Mutational analysis of a minibinder against human KCTD6

The target was human BTB/POZ domain-containing protein KCTD6.

Target sequence: MDNGDWGYMMTDPVTLNVGGHLYTTSLTTLTRYPDSMLGAMFGGDFPTARDPQGNYFIDRDGPLFRYVLNFLRTSELTLPLDFKEFDLLRKEADFYQIEPLIQCLNDPKPLYPMDTFEEVVELSSTRKLSKYSNPVAVIITQLTITTKVHSLLEGISNYFTKWNKHMMDTRDCQVSFTFGPCDYHQEVSLRVHLMEYITKQGFTIRNTRVHHMSERANENTVEHNWTFCRLARKTDD

Starting minibinder sequence: PSFEEIKAEYRKELDLLLDEVRKYSEKAAEQLDRLFENAKNEDRLQNVVDLAKESIELWKAQQ

A model of the two together, with the target as the first chain:
């Protein structure tokens, strides 16, 4: 077994002429993704075109190559805040066949903030408690779902029909259920089923809140709130 | 025509070019084959064919 000198190799810089723009980098960077067009061109036996100055020549968009090269260096896509050339950059990424870059360009989170938005569902359980009893008695419980996702409200109204006797005033963005002191266990059951339904629609809990109020001398009000969110996308081209 | 039908036509063209590429490098032919098989749209198919053609021209110019 040869345990020869492990001295490090100097990375020889190479200069690319991409559409008239010069870029200097290493072969290691260019071949970071061996299954890409760049990995094949620079990591294998392919002959490489040269410009008259002897630089490696690539007949592609020069200014956009800056972003491709920085992705090769960092494995992260970083764009200026108001970058507008997404379609053109996508064509360059497709030409170079750098699949992780193509995935970043299609990822709704960092690359399409205008094409994604959060949908929010608020689930609120409000209980009025009597101050006169020990232990404190539940007088009334109201469970309210508030959201602009109209299909969710329609689904709750259509799917949870066995709870219709508890259902109260339905407003544009709300569905509510009311329970008395003898059946508040049914509110807990409904709440669990609603949470399950909401999470099955792709929502996750963002936060929870508890708020206590003494609005009247003989009553306390306790509100539990669960905020659910999901990412949504507009239709892509 | 379907993408698979389009790909089949490009495959015929690439196979002819690969016969020539193998004269210079079996590894390059394997890389072209992999790039072609991974291609998910017609532009990529054309780009692989173009790379093969350009490489053949460059190899010939070096001789």
């Amino acid at each position: 077994m040869d345990n020869g000198d492990w001295g490090y190799m100097m990375t020889d810089p190479v200069t690319l002429n991409v559409g008239g723009h010069l870029y200097t980098t290493s072969l290691t960077t260019l071949t970071r993704y061996p299954d890409s067009m760049l990995g094949a061109m620079f990591g294998g036996d392919f002959p490489t075109a040269r410009d008259p100055q002897g630089n490696y020549f690539i007949d592609r968009d020069g200014p956009l190559f800056r972003y491709v090269l920085n992705f090769l260096r960092t494995s992260e896509l970083t764009l200026p805040l108001d970058f507008k050339e997404f379609d053109l950059l996508r064509k360059e990424a497709d030409f170079y066949q750098i699949e992780p870059l193509i995935q970043c360009l299609n990822d709704p989170k960092p690359l399409y903030p205008m094409d994604t938005f959060e949908e929010v569902v608020e689930l609120s359980s409000t209980r009025k408690l009597s101050k006169y009893s020990n232990p404190v008695a539940v007088i009334i419980t109201q469970l309210t779902i508030t959201t602009k996702v109209h299909s969710l409200l329609e689904g709750i109204s259509n799917y949870f029909t066995k709870w219709n006797k508890h259902m109260m005033d339905t407003r544009d963005c709300q569905v509510s259920f009311t329970f008395g002191p003898c059946d508040y266990h049914q509110e807990v059951s409904l709440r669990v089923h609603l949470m399950e339904y909401i999470t099955k629609q792709g929502f996750t809990i963002r936060n929870t809140r508890v708020h206590h109020m003494s609005e009247r001398a003989n009553e306390n009000t306790v509100e539990h709130n669960w905020t659910f969110c999901r990412l949504a996308r507009k239709t892509d081209d | 025509p379907s993408f698979e039908e389009i790909k089949a036509e490009y495959r015929k063209e690439l196979d002819l070019l690969l016969d020539e590429v193998r004269k210079y490098s079996e590894k390059a032919a394997e890389q072209l084959d992999r790039l072609f098989e991974n291609a998910k749209n017609e532009d990529r198919l054309q780009n692989v064919v173009d790379l093969a053609k350009e490489s053949i021209e460059l190899w010939k110019a070096q001789q």

All structures and binding outcomes described here were computed predictions, and none was checked by experiment.

The Gln31Lys variant showed improved predicted binding relative to the starting design. Like the glutamine it replaced in binder helix 2, the lysine lay against target Ala40 and Phe46. Binder Arg34 gained packing against target Asp35, while binder Ser25 lost its packing against target Asp45. A positive charge may have suited this acidic neighborhood, although Lys31 formed no salt bridge. The mutant became the running best.

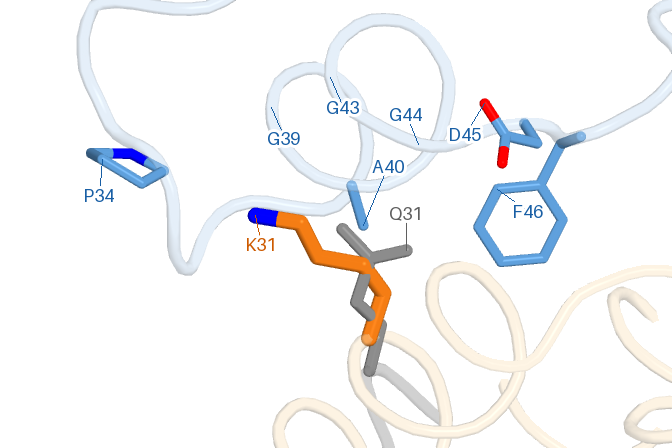
Gln31Lys near target Ala40, Asp45 and Phe46, with the old side chain in gray, the new one in orange and target residues in blue. Throughout, dashed lines are the polar contacts of just the one model drawn; the text counts only contacts that most of the models share.

Engineered into the running best, Ala28Ser/Trp59Tyr loosened modelled binding. In binder helix 2, Ser28 kept the alanine's contact with target Phe46 and added a hydrogen bond to target Asp45. In helix 3, the smaller Tyr59 still met target Pro47. However, binder Lys27 lost contact with target Gly44 and Asp45, as did binder Lys31 with target Phe46. These losses may have outweighed the new bond, and the pair was dropped.

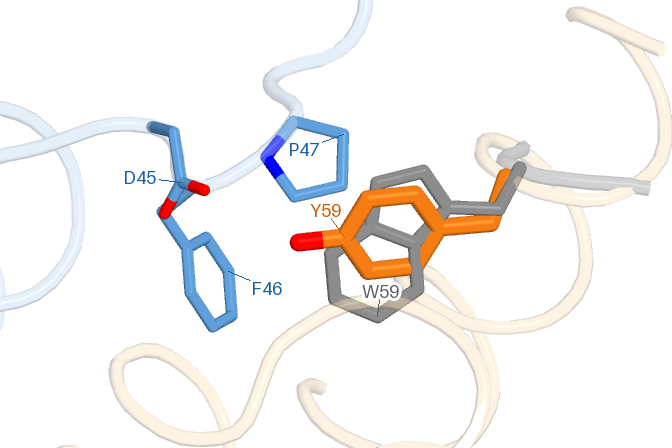
Trp59Tyr beside target Asp45, Phe46 and Pro47.

The predicted effect of Leu32Ile/Asp43Asn/Ser55Met on binding was detrimental. Binder Ile32 retained the helix 2 contact with target Phe46. In helix 3, Asn43 grazed target Asp94, where the aspartate had made no stable contact, and Met55 reached target Phe46 as well as the serine's partner, Pro47. Binder Lys31 and Leu35 gained packing while Lys27 and Arg34 lost some. No single mutation could be blamed from this mutant, which was not kept.

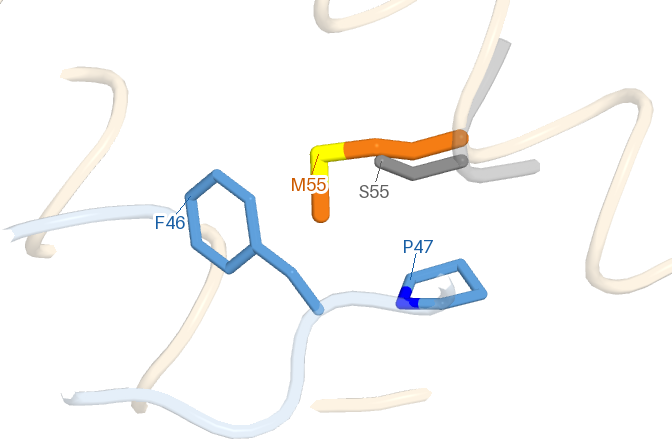
Ser55Met with target Phe46 and Pro47.

In mutant Ala28Thr/Ser55Met/Trp59Phe, computed binding was greatly diminished. Binder Thr28 added a hydrogen bond to target Asp45, Met55 again extended to target Phe46, and Phe59 stayed on target Pro47. Binder Leu51 shifted from target Met41 to Met37, and binder Lys27 and Arg34 lost packing. Extra bulk at positions 28 and 55, together with a smaller ring at 59, plausibly spoiled the fit around the target's Phe46 loop. The running best stood.

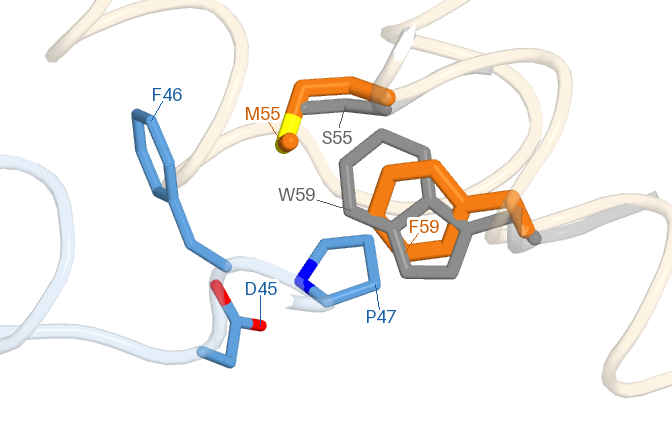
Ser55Met and Trp59Phe near target Asp45, Phe46 and Pro47.

Predicted affinity following Leu32Val/Leu35Asn, with the running best as reference, decreased sharply. These helix 2 leucines had covered a hydrophobic patch, Leu32 touching target Phe46 and Leu35 touching target Met37 and Ala40. The mutant could not be placed reliably on the target, so its contacts were unknown. Shortening one side chain and making the other polar probably removed important nonpolar packing, and both mutations were discarded.

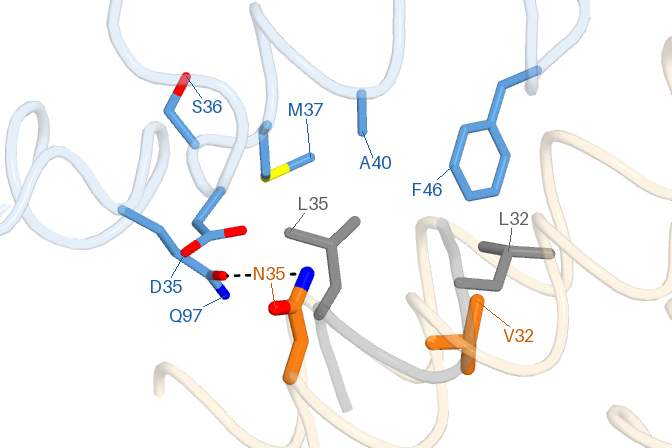
Leu32Val/Leu35Asn with target Met37, Ala40, Phe46 and Gln97.

The Lys31Met variant showed reduced binding in the prediction. Binder Met31 kept the lysine's contacts with target Ala40 and Phe46 and added target Gly43 and Gly44. Meanwhile, binder Lys27 and Arg34 lost their packing against target Asp45 and Asp35, respectively. The broader nonpolar contact apparently did not make up for those losses or for the missing charge, and lysine was retained.

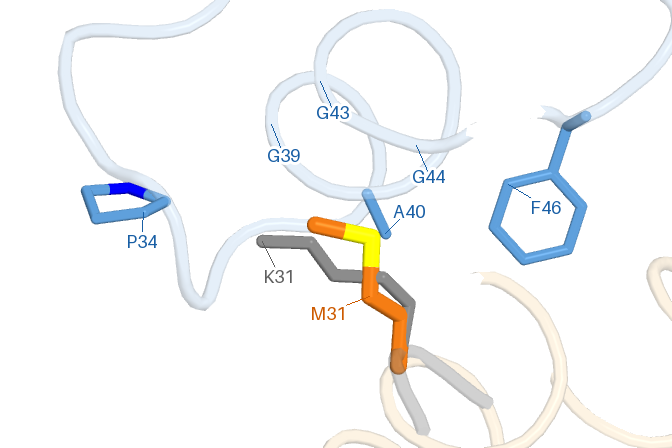
Lys31Met among target Ala40, Gly43, Gly44 and Phe46.

Introduced into the running best, Ala28Pro/Asp43Asn/Arg44Gln tightened predicted binding. Binder Pro28, early in helix 2 where proline is often tolerated, touched target Asp45 in addition to Phe46. In helix 3, Asn43 only brushed target Asp94. Binder Gln44 gave up the arginine's salt bridges to target Asp94 and Glu99, but hydrogen-bonded to the side chain and backbone of Asp94 and still rested against Asp94 and Gln97. Binder Leu35 gained contact with target Ser36 and a backbone hydrogen bond to target Gln97, while binder Ser25 and Lys27 lost contacts with target Asp45. The individual contributions could not be separated, and all three mutations were carried forward.

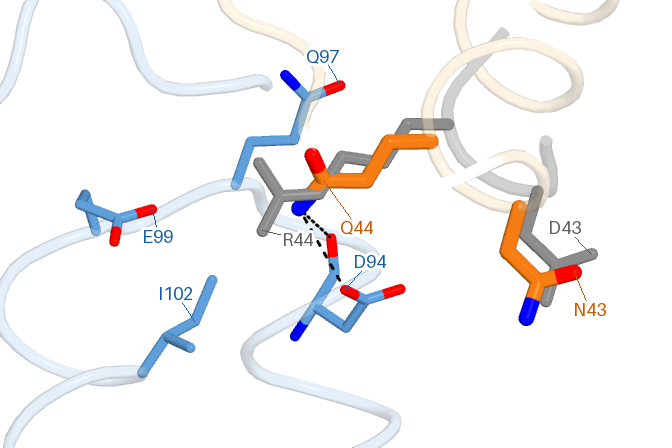
Asp43Asn and Arg44Gln near target Asp94, Gln97 and Glu99.

The effect of Leu32Ile alone on modelled binding was neutral. Either isomer at this binder position lay against target Phe46, and no other contact changed. The site thus appeared to accept different branching when size and hydrophobicity were conserved. Leucine remained in the running best.

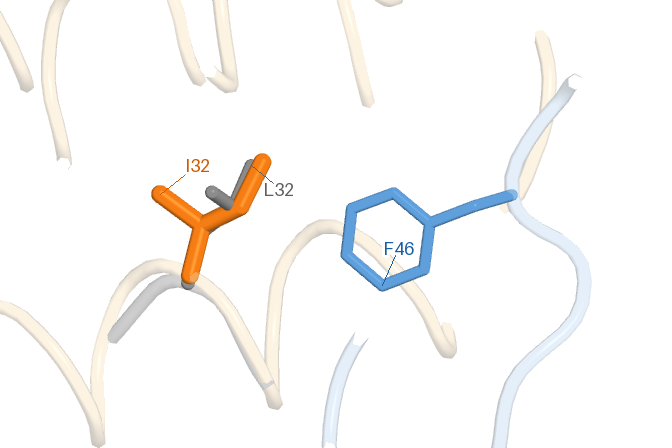
Leu32Ile next to target Phe46.

In mutant Leu32Ile/Ser55Met, predicted binding was diminished. Binder Ile32 stayed on target Phe46, and Met55 spread from target Pro47 onto that same ring. Despite some gains elsewhere, binder Lys27, Lys31 and Leu51 lost contact with target Gly44, Phe46 and Met41, respectively. Because Leu32Ile had been neutral in the same background, Ser55Met was the likely cause, perhaps because its longer side chain crowded the interface. Neither mutation was adopted.

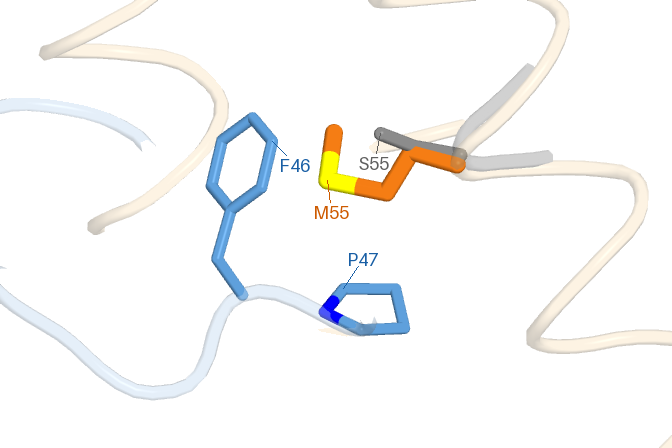
Ser55Met alongside target Phe46 and Pro47.

Relative to the running best, computed affinity decreased following Val21Ala/Val49Ile/Ser55Met. Binder positions 21, in helix 1, and 49, in helix 3, made no stable target contact before or after mutation. Met55 again reached target Phe46, while the losses included the contact of binder Pro28 with target Asp45 and the backbone hydrogen bond between binder Leu35 and target Gln97. This fitted crowding by methionine, although an effect on the binder's own fold could not be excluded. The mutant was set aside.

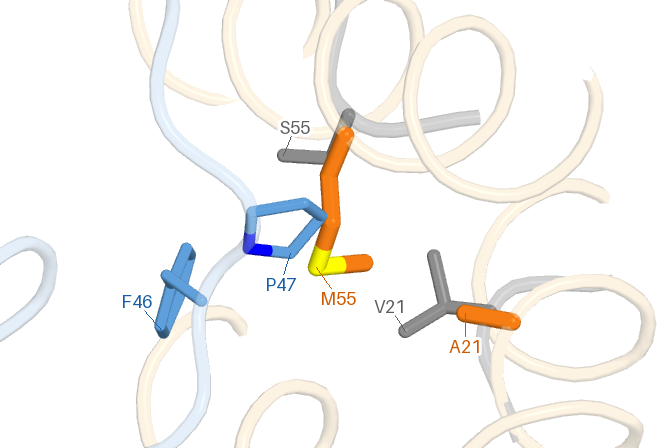
Val21Ala and Ser55Met, shown with target Phe46 and Pro47.

The Leu16Ile/Val49Ile variant showed essentially unchanged predicted binding. Neither binder position, in helices 1 and 3 respectively, engaged the target with its old or new side chain. These conservative mutations were not kept, but their tolerance suggested that Val49Ile had contributed little to the preceding loss.

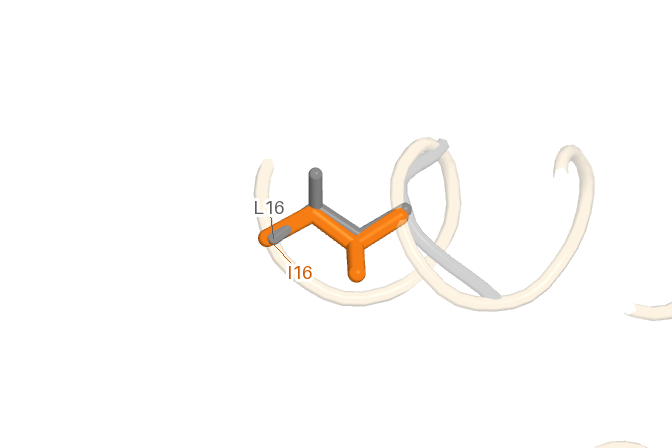
Leu16Ile, with no target residue near enough to be drawn.

Engineered into the running best, Lys31Tyr/Leu51Phe slightly tightened modelled binding. Binder Tyr31 kept the contacts with target Ala40 and Phe46, extended over target Gly43 and Gly44, and hydrogen-bonded to the Gly43 backbone. Methionine had covered the same residues without that bond, which suggested that a polar tip was useful here. In helix 3, Phe51 added target Met37 to the leucine's partners, Met41 and Phe46, in keeping with the favorable packing of aromatic rings against methionine. Binder Lys27 also gained a salt bridge to target Asp45. The small gain could not be assigned to either mutation, and both entered the running best.

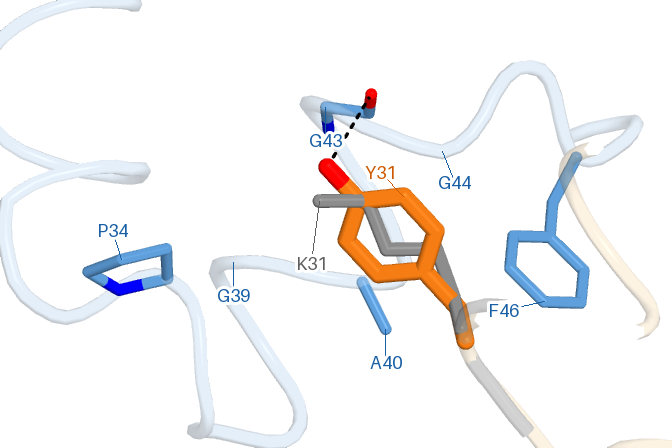
Lys31Tyr among target Ala40, Gly43, Gly44 and Phe46.

The predicted effect of Asn43Lys on binding was neutral. Like the asparagine, the lysine in binder helix 3 made only marginal contact with target Asp94. No salt bridge formed despite the opposite charges, which suggested a peripheral position, and asparagine was retained.

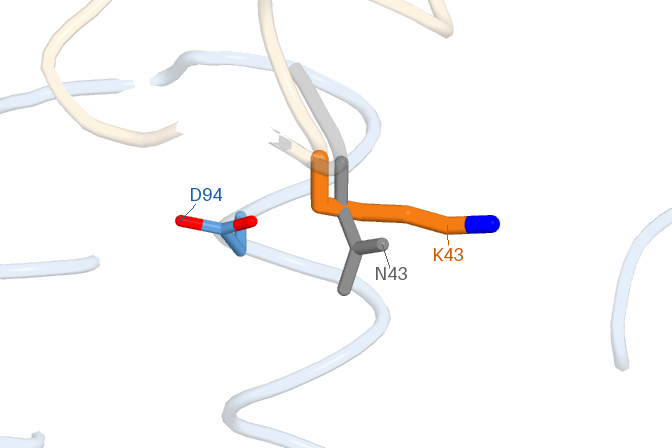
Asn43Lys near target Asp94.

In mutant Trp59Tyr, computed binding was diminished. The tyrosine in binder helix 3 still met target Pro47, but binder Pro28 lost contact with target Asp45. Proline stacks well against aromatic faces, and the broader indole of tryptophan may have held this target loop in place more effectively. Tryptophan was kept.

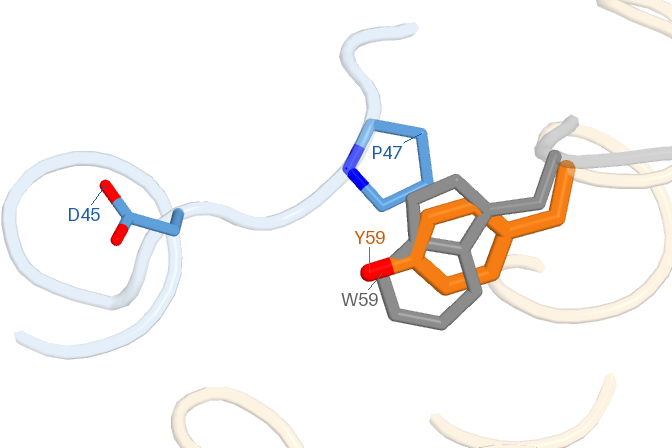
Trp59Tyr beside target Asp45 and Pro47.

The best design overall carried Ala28Pro/Gln31Tyr/Asp43Asn/Arg44Gln/Leu51Phe. Its interface was modelled with confidence, and its predicted binding was far better than that of the starting design.

Final sequence: PSFEEIKAEYRKELDLLLDEVRKYSEKPAEYLDRLFENAKNENQLQNVVDFAKESIELWKAQQ

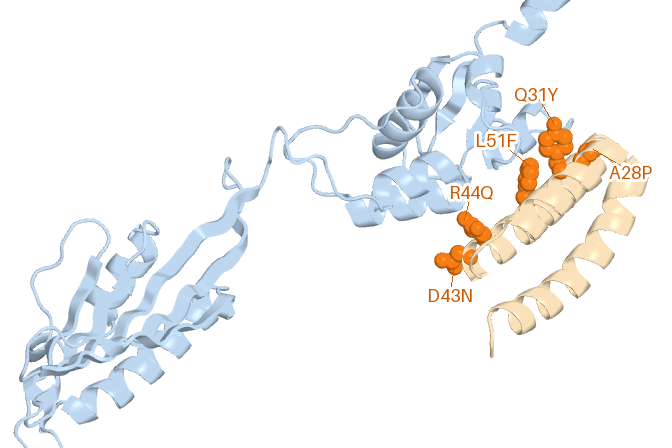
The final complex, with the target in pale blue, the binder in pale orange and side chains that differ from the start as orange spheres.

Taken together, the predictions favored a binder that surrounded target Phe46 and the nearby Met37, Ala40 and Met41 with nonpolar side chains. On the binder, this meant Pro28, leucine or isoleucine at 32, Leu35 and Phe51. Position 31 did best with a large side chain ending in a polar group, either lysine or, alongside Phe51, tyrosine. Target Pro47 was best served by a small residue at binder position 55 and tryptophan at 59, with Leu58 also in contact.

Around this core, the favored design paired binder Lys27, Arg34 and Lys40 with target Asp45, Asp35 and Glu99, respectively, and offered target Asp94 neutral hydrogen-bonding partners in binder Asn41 and Gln44. Of these, only position 44 was varied, and never alone. The predictions disfavored methionine at binder position 31, every mutant with methionine at 55, smaller rings at 59, and shortening Leu32 while making Leu35 polar. Serine and threonine at 28 appeared only in disfavored combinations despite their extra hydrogen bond, a reminder that a new contact had to be weighed against those lost around it.